The target is an LLM class flavin-dependent oxidoreductase from Pseudomonadota: MTRPFRLGVLTRVYAPDASPRVLHDTLALIDTAEALGFDSAWVAQHHFGSETGRLPSPLVLLAAAARRTRRIALGTGVIVLPLESVLRVAEDAAVLDALADGRLQLGVGAGFEPDVFAAFGRARARGAAGRRARVVAARA

The starting design is a 76-residue minibinder: MSERREVRAASPEELKKLKDVVEDYVREELPDLLRTFRPRLISAIIDEGGVFIAYFEDEDGGRLSKTVDIREELEA

Computed backbone of the complex, before any changes:
Amino acid sequence: MTRPFRLGVLTRVYAPDASPRVLHDTLALIDTAEALGFDSAWVAQHHFGSETGRLPSPLVLLAAAARRTRRIALGTGVIVLPLESVLRVAEDAAVLDALADGRLQLGVGAGFEPDVFAAFGRARARGAAGRRARVVAARA
Amino acid sequence: MSERREVRAASPEELKKLKDVVEDYVREELPDLLRTFRPRLISAIIDEGGVFIAYFEDEDGGRLSKTVDIREELEA
Repeated sequence: MTRPFRLGVLTRVYAPDASPRVLHDTLALIDTAEALGFDSAWVAQHHFGSETGRLPSPLVLLAAAARRTRRIALGTGVIVLPLESVLRVAEDAAVLDALADGRLQLGVGAGFEPDVFAAFGRARARGAAGRRARVVAARA
Repeated sequence: MSERREVRAASPEELKKLKDVVEDYVREELPDLLRTFRPRLISAIIDEGGVFIAYFEDEDGGRLSKTVDIREELEA
């Protein structure tokens, strides 16, 4: 009997030593999550090797995951949208979702790291103090 | 090498334990915590550190979420 709810796992793609091996380990984690019966896997976005995570380009990593998996939903939890070109995110997400046969779950949020916003020449979005990102979870 | 291992992607055994403990928690504990209004659980997302967010929908179509810490259950 399957679960009466959908279960996902979130990884922050953490690597304090900045080794690119963490990208391969994350792909393996997603493969394992699928094999274990998770319904979704989610990757966070962080810039500049923050102590909270190391993946600046979640859609790029998830495109690789899409070609290694068949069933698991692939999600961003979350893209820091004020740091992005919205048009470019929409275009990349559409390509990824096509490669993933509709498994993309695009989570977007406002972000909260002021020094990252300053590096991108961007003001923080309204309500970005603290963690107010919204995750667009897989719909039941 | 060894000093950098303490925070990394969850192993297959760790992922399995996260899955099992979340499923057990939802079955055994969560109904008691939500007894008053009994919303329908739609999904849960567990992070590698043992905290999950549960997403619910009530009978009126309202939505709510609850953060649940299962780190003690993972160590039991």

The binder's first strand pairs with a target strand through backbone hydrogen bonds to target R6, G8 and L10. Its first helix covers a hydrophobic patch that includes target F5, L7, L29, L36 and F38, and an early loop lies against target Y14 and D25. Nothing here is measured in a lab: structures and outcomes alike are computed. Each design makes replacements in the incumbent, the best binder so far, and is compared with it.

Problem. Binder strand residue A44 touches target F5, while loop residue E48 hydrogen-bonds to target L10 and T11 and touches L29. Are A44V and E48D likely to make the binder stickier?

Solution. No, likely less sticky, so the starting design stays. V44 adds contact with target L7, but D48 loses target L29. The shorter acid may cost more than the valine gains, though neither is tested alone.

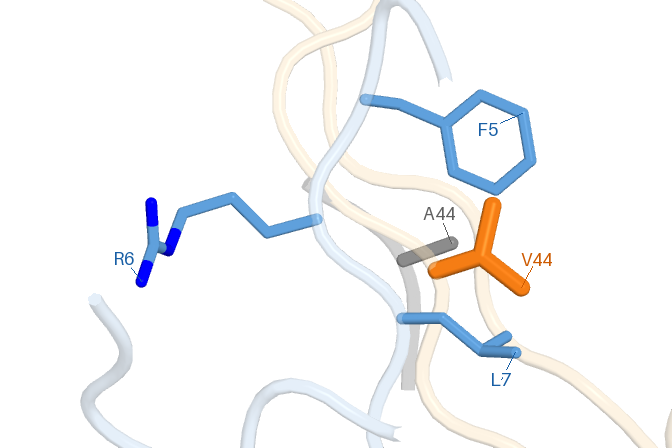
A44V beside target F5, R6 and L7, with the old side chain gray, the new one orange and target residues blue. The close-ups each come from a single predicted structure, whose polar contacts are dashed; a bond that most other predictions lack is treated as absent in the text.

Problem. Binder V7 touches target Y14, binder A9 meets target D25 and L29, and binder I46 pairs with target G8 and L10. What's the verdict on V7I, A9L and I46V?

Solution. Favourable: predicted binding improves, and all three enter the incumbent. I7 moves to target R12, and V46 keeps the pairing. L9 adds target V22 and T26 and a backbone hydrogen bond to Y14. Leucine plausibly fills space that alanine leaves empty, but the credit cannot be divided.

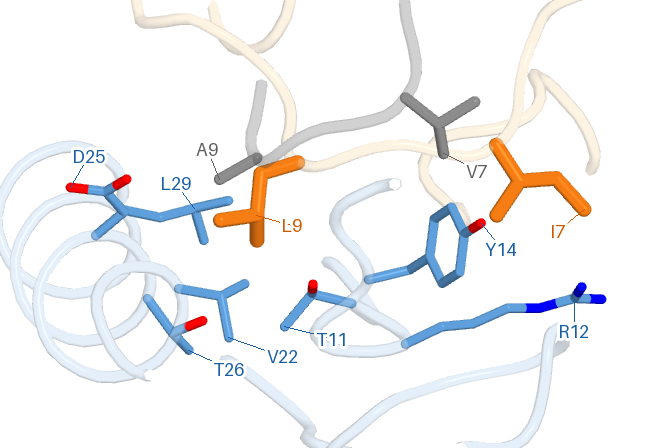
A9L and V7I with target R12, Y14, V22, D25, T26 and L29.

Problem. Binder V46 pairs with the target strand and touches its V9, and binder D47 touches target L10. With V46A and D47E, is binding tightened or loosened?

Solution. Greatly loosened, by the look of the model. E47 forms a salt bridge with target R12, but A46 loses its contacts and the binder repositions. Alanine favours strands less than branched valine does, which may undermine the pairing.

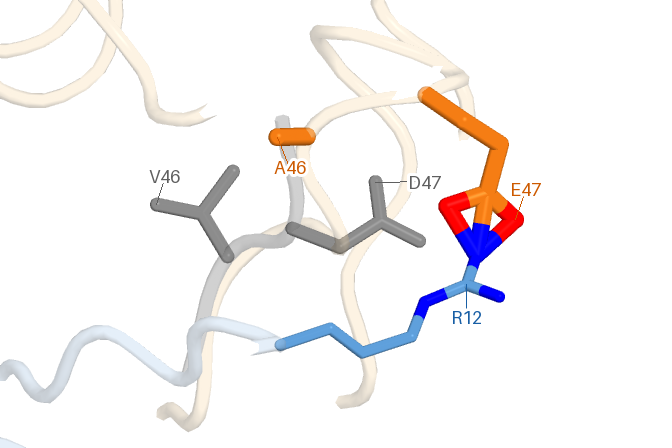
V46A and D47E near target R12, with the old binder laid onto the new pose.

Problem. Binder K19 lies on target L7, L36 and F38, binder A44 on target F5, and binder E48 along target L10 to R12. Are K19I, A44V and E48D likely to be harmful?

Solution. Yes, likely very harmful. I19 keeps lysine's partners, V44 reaches target L7, and D48 forms a salt bridge with target R12. However, binder L9 loses target Y14 and T26, and binder L15 loses target V9, suggesting a poorer fit nearby.

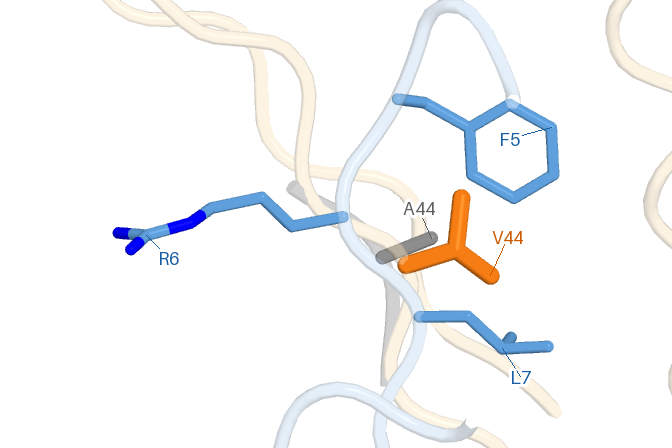
A44V with target F5, R6 and L7.

Problem. Binder K19 and E48 sit as before, and helix residue P31 makes no lasting target contact. Should K19I, P31A and E48D be avoided?

Solution. As a set, yes: predicted binding drops sharply. I19 keeps its neighbours, A31 stays clear, and D48 pairs with target R12, but the binder moves and its L9 loses the bond to target Y14. Suspicion falls on K19I and E48D, shared with the previous design.

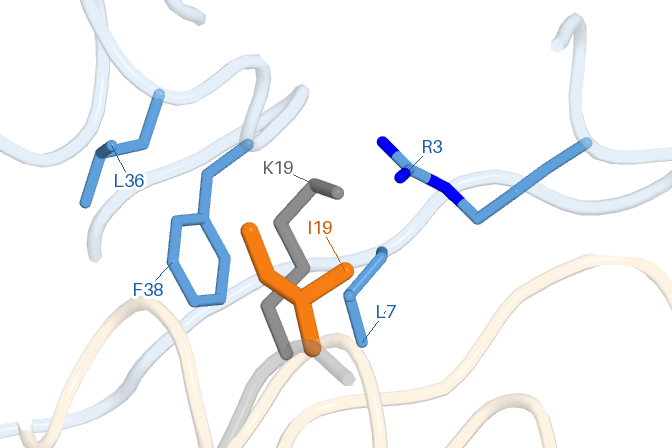
K19I among target R3, L7, L36 and F38.

Problem. Binder strand residues L41 and A44 both touch target F5. Are L41S and A44I likely to make the binder stickier?

Solution. Yes, likely stickier, and both join the incumbent. S41 leaves the interface, while I44 covers target F5 and L7. Binder L30, I42 and D47 gain target P4, F5 and R12 respectively. Isoleucine plausibly fills the hydrophobic patch better, though valine also reaches L7 and the serine may contribute.

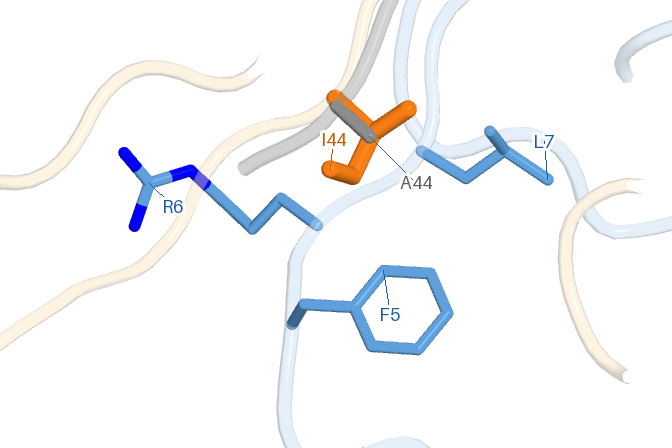
A44I against target F5, R6 and L7.

Problem. Binder helix residue L30 rests on target P4, and binder S41 has no regular partner. What's the verdict on L30Q and S41N?

Solution. Very unfavourable, with much weaker predicted binding. Q30 loses target P4, N41 only grazes target R6, and the binder resettles, pulling its I44 from target F5 and R6. A polar residue at 30 may remove a hydrophobic support.

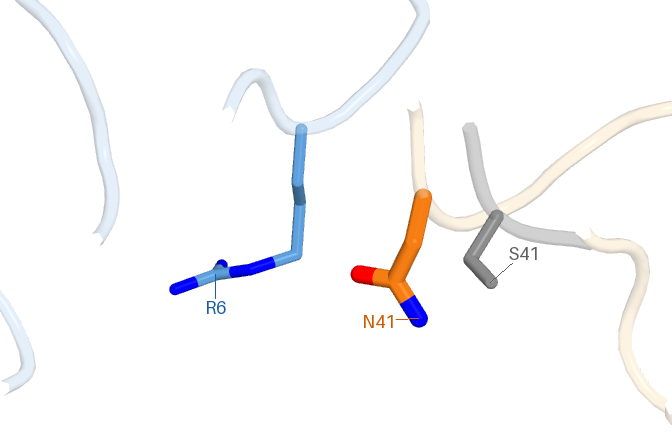
S41N near target R6, with the old binder laid onto the new pose.

Problem. Binder K19 covers target L7, L36 and F38 near the like-charged R3. Binder I44 covers target F5 and L7, and binder E48 bonds to target L10 and T11. With K19I, I44V and E48D, is binding tightened or loosened?

Solution. Much loosened, the prediction suggests. V44 keeps its contacts and D48 adds target R12, but I19 retains only target F38 and the binder shifts. Lysine's long, flexible chain may suit this patch better than a branched one, despite its charge.

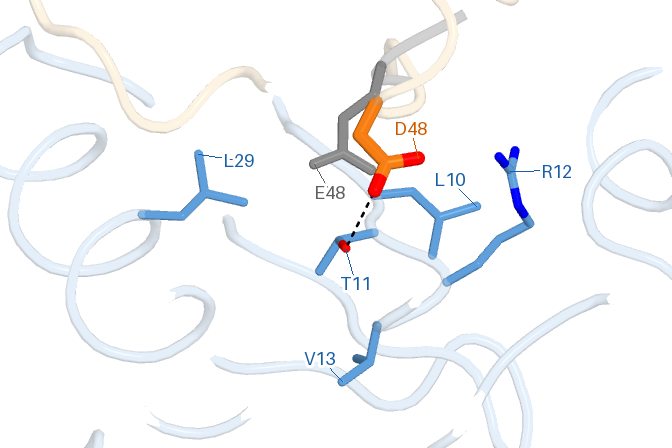
E48D with target L10, T11, R12 and V13.

Problem. Binder S43 brushes target R6, and binder E48 holds target L10 and T11. Are S43D and E48D likely to be harmful?

Solution. Yes, likely harmful. D43 and D48 form salt bridges with target R6 and R12 respectively, while binder V22 loses target L7. Exposed charge pairs often add little, and here may not repay the lost packing.

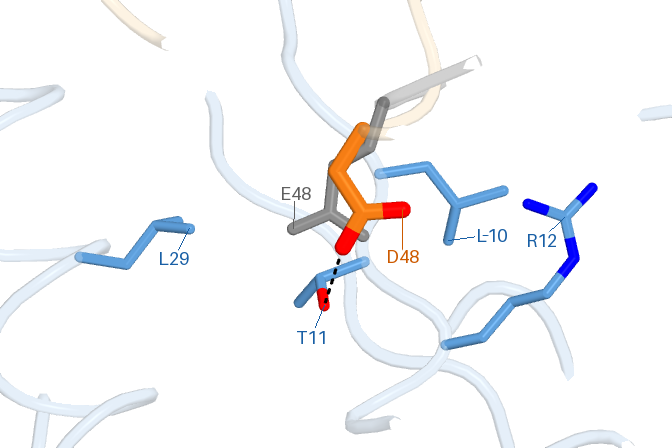
E48D beside target L10, T11, R12 and L29.

Problem. Binder K19 spans target L7, L36 and F38, and binder E48 meets target L10 and T11. Should K19I with E48D be avoided?

Solution. Yes, computed binding falls steeply. D48 gains bonds to target R12, but I19 keeps only target F38 and the binder moves. This pair suffices for a large loss without I44V. Since E48D designs that keep the lysine lose less, K19I probably adds damage.

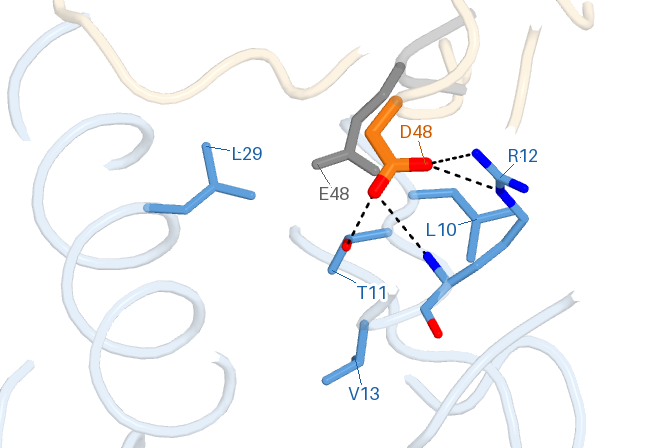
E48D alongside target L10, T11, R12 and V13.

Problem. Binder I44 lies on target F5 and L7, binder E48 bonds to target L10 and T11, and loop residue G49 has no steady partner. Are I44V, E48D and G49R likely to make the binder stickier?

Solution. No, likely less sticky. V44 keeps its contacts and D48 pairs with target R12, but R49 puts a positive charge against that same arginine. Repulsion may contribute, as may the shorter acid.

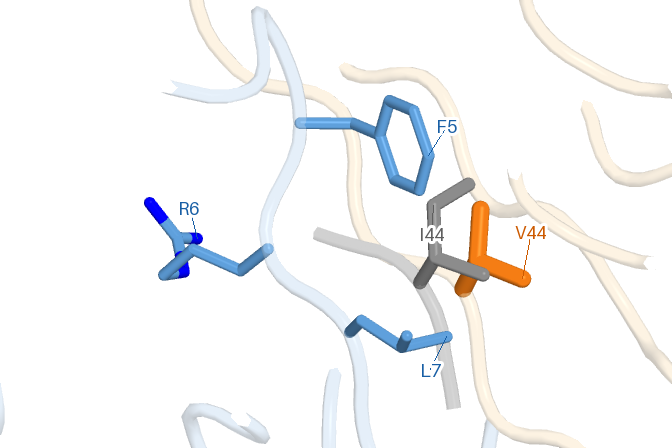
I44V with target F5, R6 and L7.

Problem. Binder helix residue E23 touches target F5 and forms a salt bridge with R3. Binder S43 grazes target R6, and binder E48 holds target L10 and T11. What's the verdict on E23V, S43Q and E48Y?

Solution. Strongly unfavourable, with far weaker modelled binding. Q43 hydrogen-bonds to target R6, but V23 forfeits the salt bridge and Y48 loses both hydrogen-bond partners. Removing polar anchors at both ends of the target strand probably outweighs the gain.

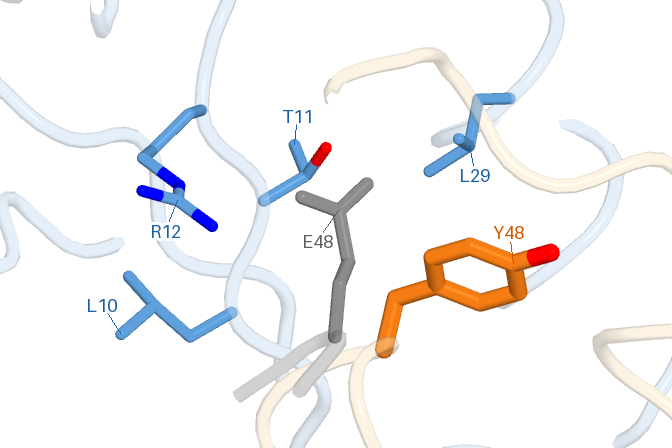
E48Y near target L10, T11, R12 and L29.

Problem. Binder loop residue A10 skims target L29, binder K19 covers target L7, L36 and F38, and binder I44 meets target F5 and L7. With A10P, K19V and I44V, is binding tightened or loosened?

Solution. Greatly loosened, going by the prediction. P10 settles on target L29 and V44 keeps its partners, but V19 misses target L36. Binder L15 and V22 lose target V9 and L7 respectively. A branched residue at 19 again seems a poor fit, this time without E48D.

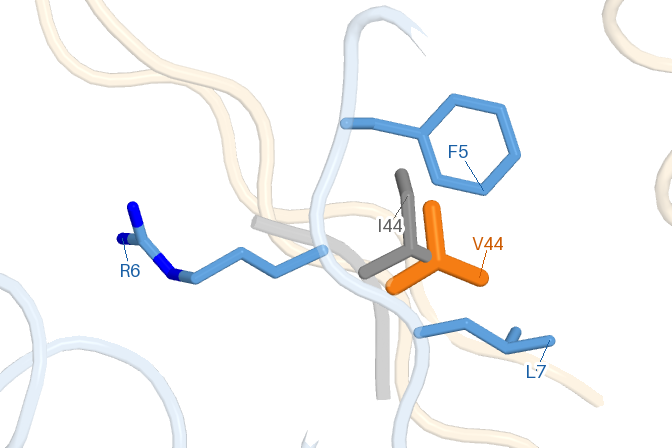
I44V beside target F5, R6 and L7.

Problem. Binder R4 has no lasting target contact, binder I7 brushes target R12 and Y14, and binder L30 rests on target P4. Are R4M, I7L and L30H likely to be harmful?

Solution. Yes, likely severely. M4 stays clear and L7 meets target Y14, but H30 loses target P4. The binder shifts and its I44 leaves target F5 and R6. The resemblance to the L30Q design suggests that the leucine at 30 steadies this edge.

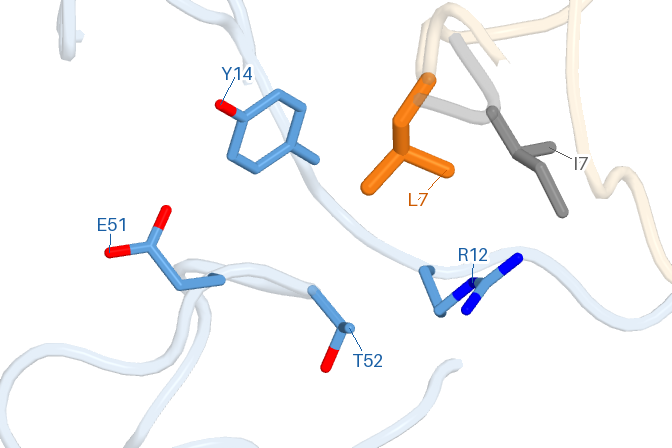
I7L with target R12, Y14, E51 and T52.

Problem. Binder V46 bonds to the backbone of target G8 and L10, and binder E48 to target L10 and T11. Should V46T and E48Q be avoided?

Solution. Together, yes: expected binding drops a long way. T46 touches target V9 but loses the G8 bond, Q48 merely grazes target R12, and the binder is displaced. Although shapes change little, added polarity at 46 or lost charge at 48 may unsettle the pairing.

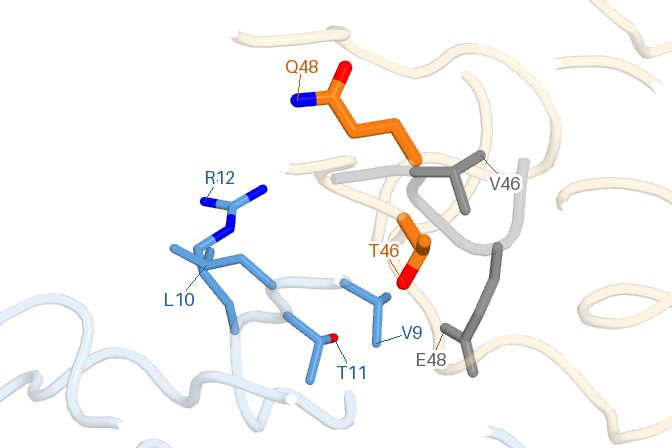
V46T and E48Q with target V9 to R12, the old binder laid onto the new pose.

Problem. Binder loop residue E6 touches target Y14 and P16. Binder L9 bonds to target Y14 and nestles among V22, D25, T26 and L29, while binder E48 holds target L10 and T11. Are E6R, L9I and E48R likely to make the binder stickier?

Solution. No, likely far less sticky. The binder moves, its R6 disengages, and I9 keeps only target D25. R48 reaches target T11 and L29 but loses L10. Isoleucine's earlier branch may fit poorly, though two charge reversals cloud the cause.

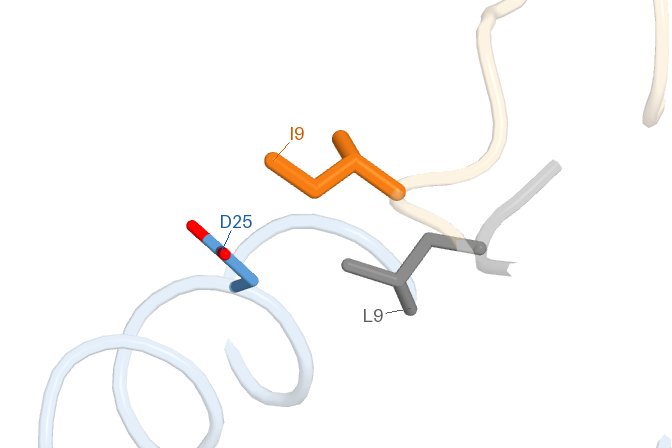
L9I near target D25, with the old binder laid onto the new pose.

Problem. Binder E6, L9 and E48 start from those same contacts. What's the verdict on E6H, L9Q and E48Y?

Solution. Very unfavourable, with much weaker predicted binding. H6 keeps only target P16, Y48 disengages, and the binder repositions. Q9 hydrogen-bonds to target T11 and T26 but loses Y14, D25 and L29. The new bonds apparently cannot offset the combined losses.

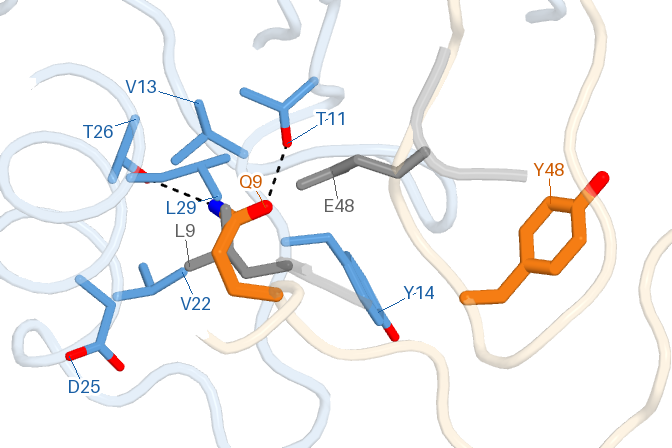
L9Q and E48Y with target T11, Y14, V22, T26 and L29.

Problem. Binder helix residue P12 lightly touches target T32 and L36, and binder E48 bonds to target L10 and T11. With P12N and E48S, is binding tightened or loosened?

Solution. Greatly loosened, as modelled. N12 rests on target T32, and S48 keeps the backbone bond to target L10 but loses T11. Serine may be too short, or proline's rigidity may be missed; the modest contact changes hardly explain so large a drop.

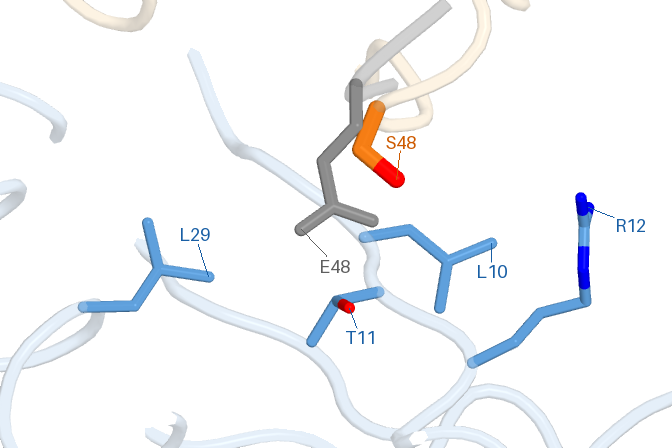
E48S beside target L10, T11, R12 and L29.

Problem. Binder A10 skims target L29, and binder S43 skims target R6. Are A10P and S43D likely to be harmful?

Solution. No, likely neutral, and the incumbent stays. P10 contacts target L29 and D43 forms a salt bridge with target R6, while binder L9 loses target T26. This hints that the earlier designs containing A10P or S43D suffer from their other replacements.

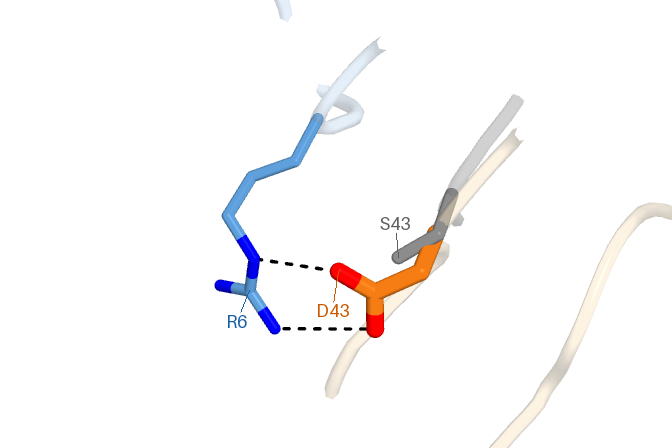
S43D next to target R6.

The best design overall carries V7I, A9L, L41S, A44I and I46V, and has a confidently modelled interface and better predicted binding than the start: MSERREIRLASPEELKKLKDVVEDYVREELPDLLRTFRPRSISIIVDEGGVFIAYFEDEDGGRLSKTVDIREELEA

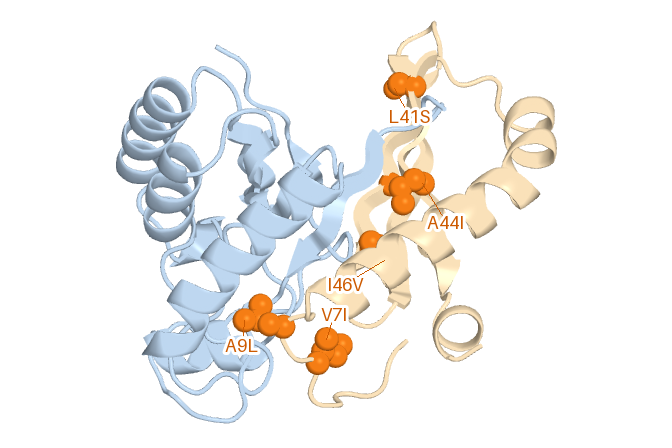
The final complex, with the target pale blue, the binder pale orange and side chains that differ from the start as orange spheres.

The predictions favour a binder strand paired with target R6, G8 and L10, with branched hydrophobic residues at binder positions 44 and 46: isoleucine over target F5 and L7, and valine beside G8 and L10. They favour leucine at binder 9 among target V22, D25, T26 and L29, and at binder 30 on target P4. Binder L15, never varied, covers the patch around target L29, L36 and F38. Long charged side chains complete the favoured interface: binder K19 across target L7, L36 and F38, binder E23 paired with target R3, and binder E48 bonded to target L10 and T11.

Because replacements always come in groups, these preferences are inferences. The predictions disfavour designs with branched residues at binder 19, polar ones at 9 or 30, alanine or threonine at 46, or any substitute tried for E48, even aspartate. Extra salt bridges to target R6 or R12 do not by themselves signal a predicted gain; preserving the strand pairing and hydrophobic fit appears to matter more.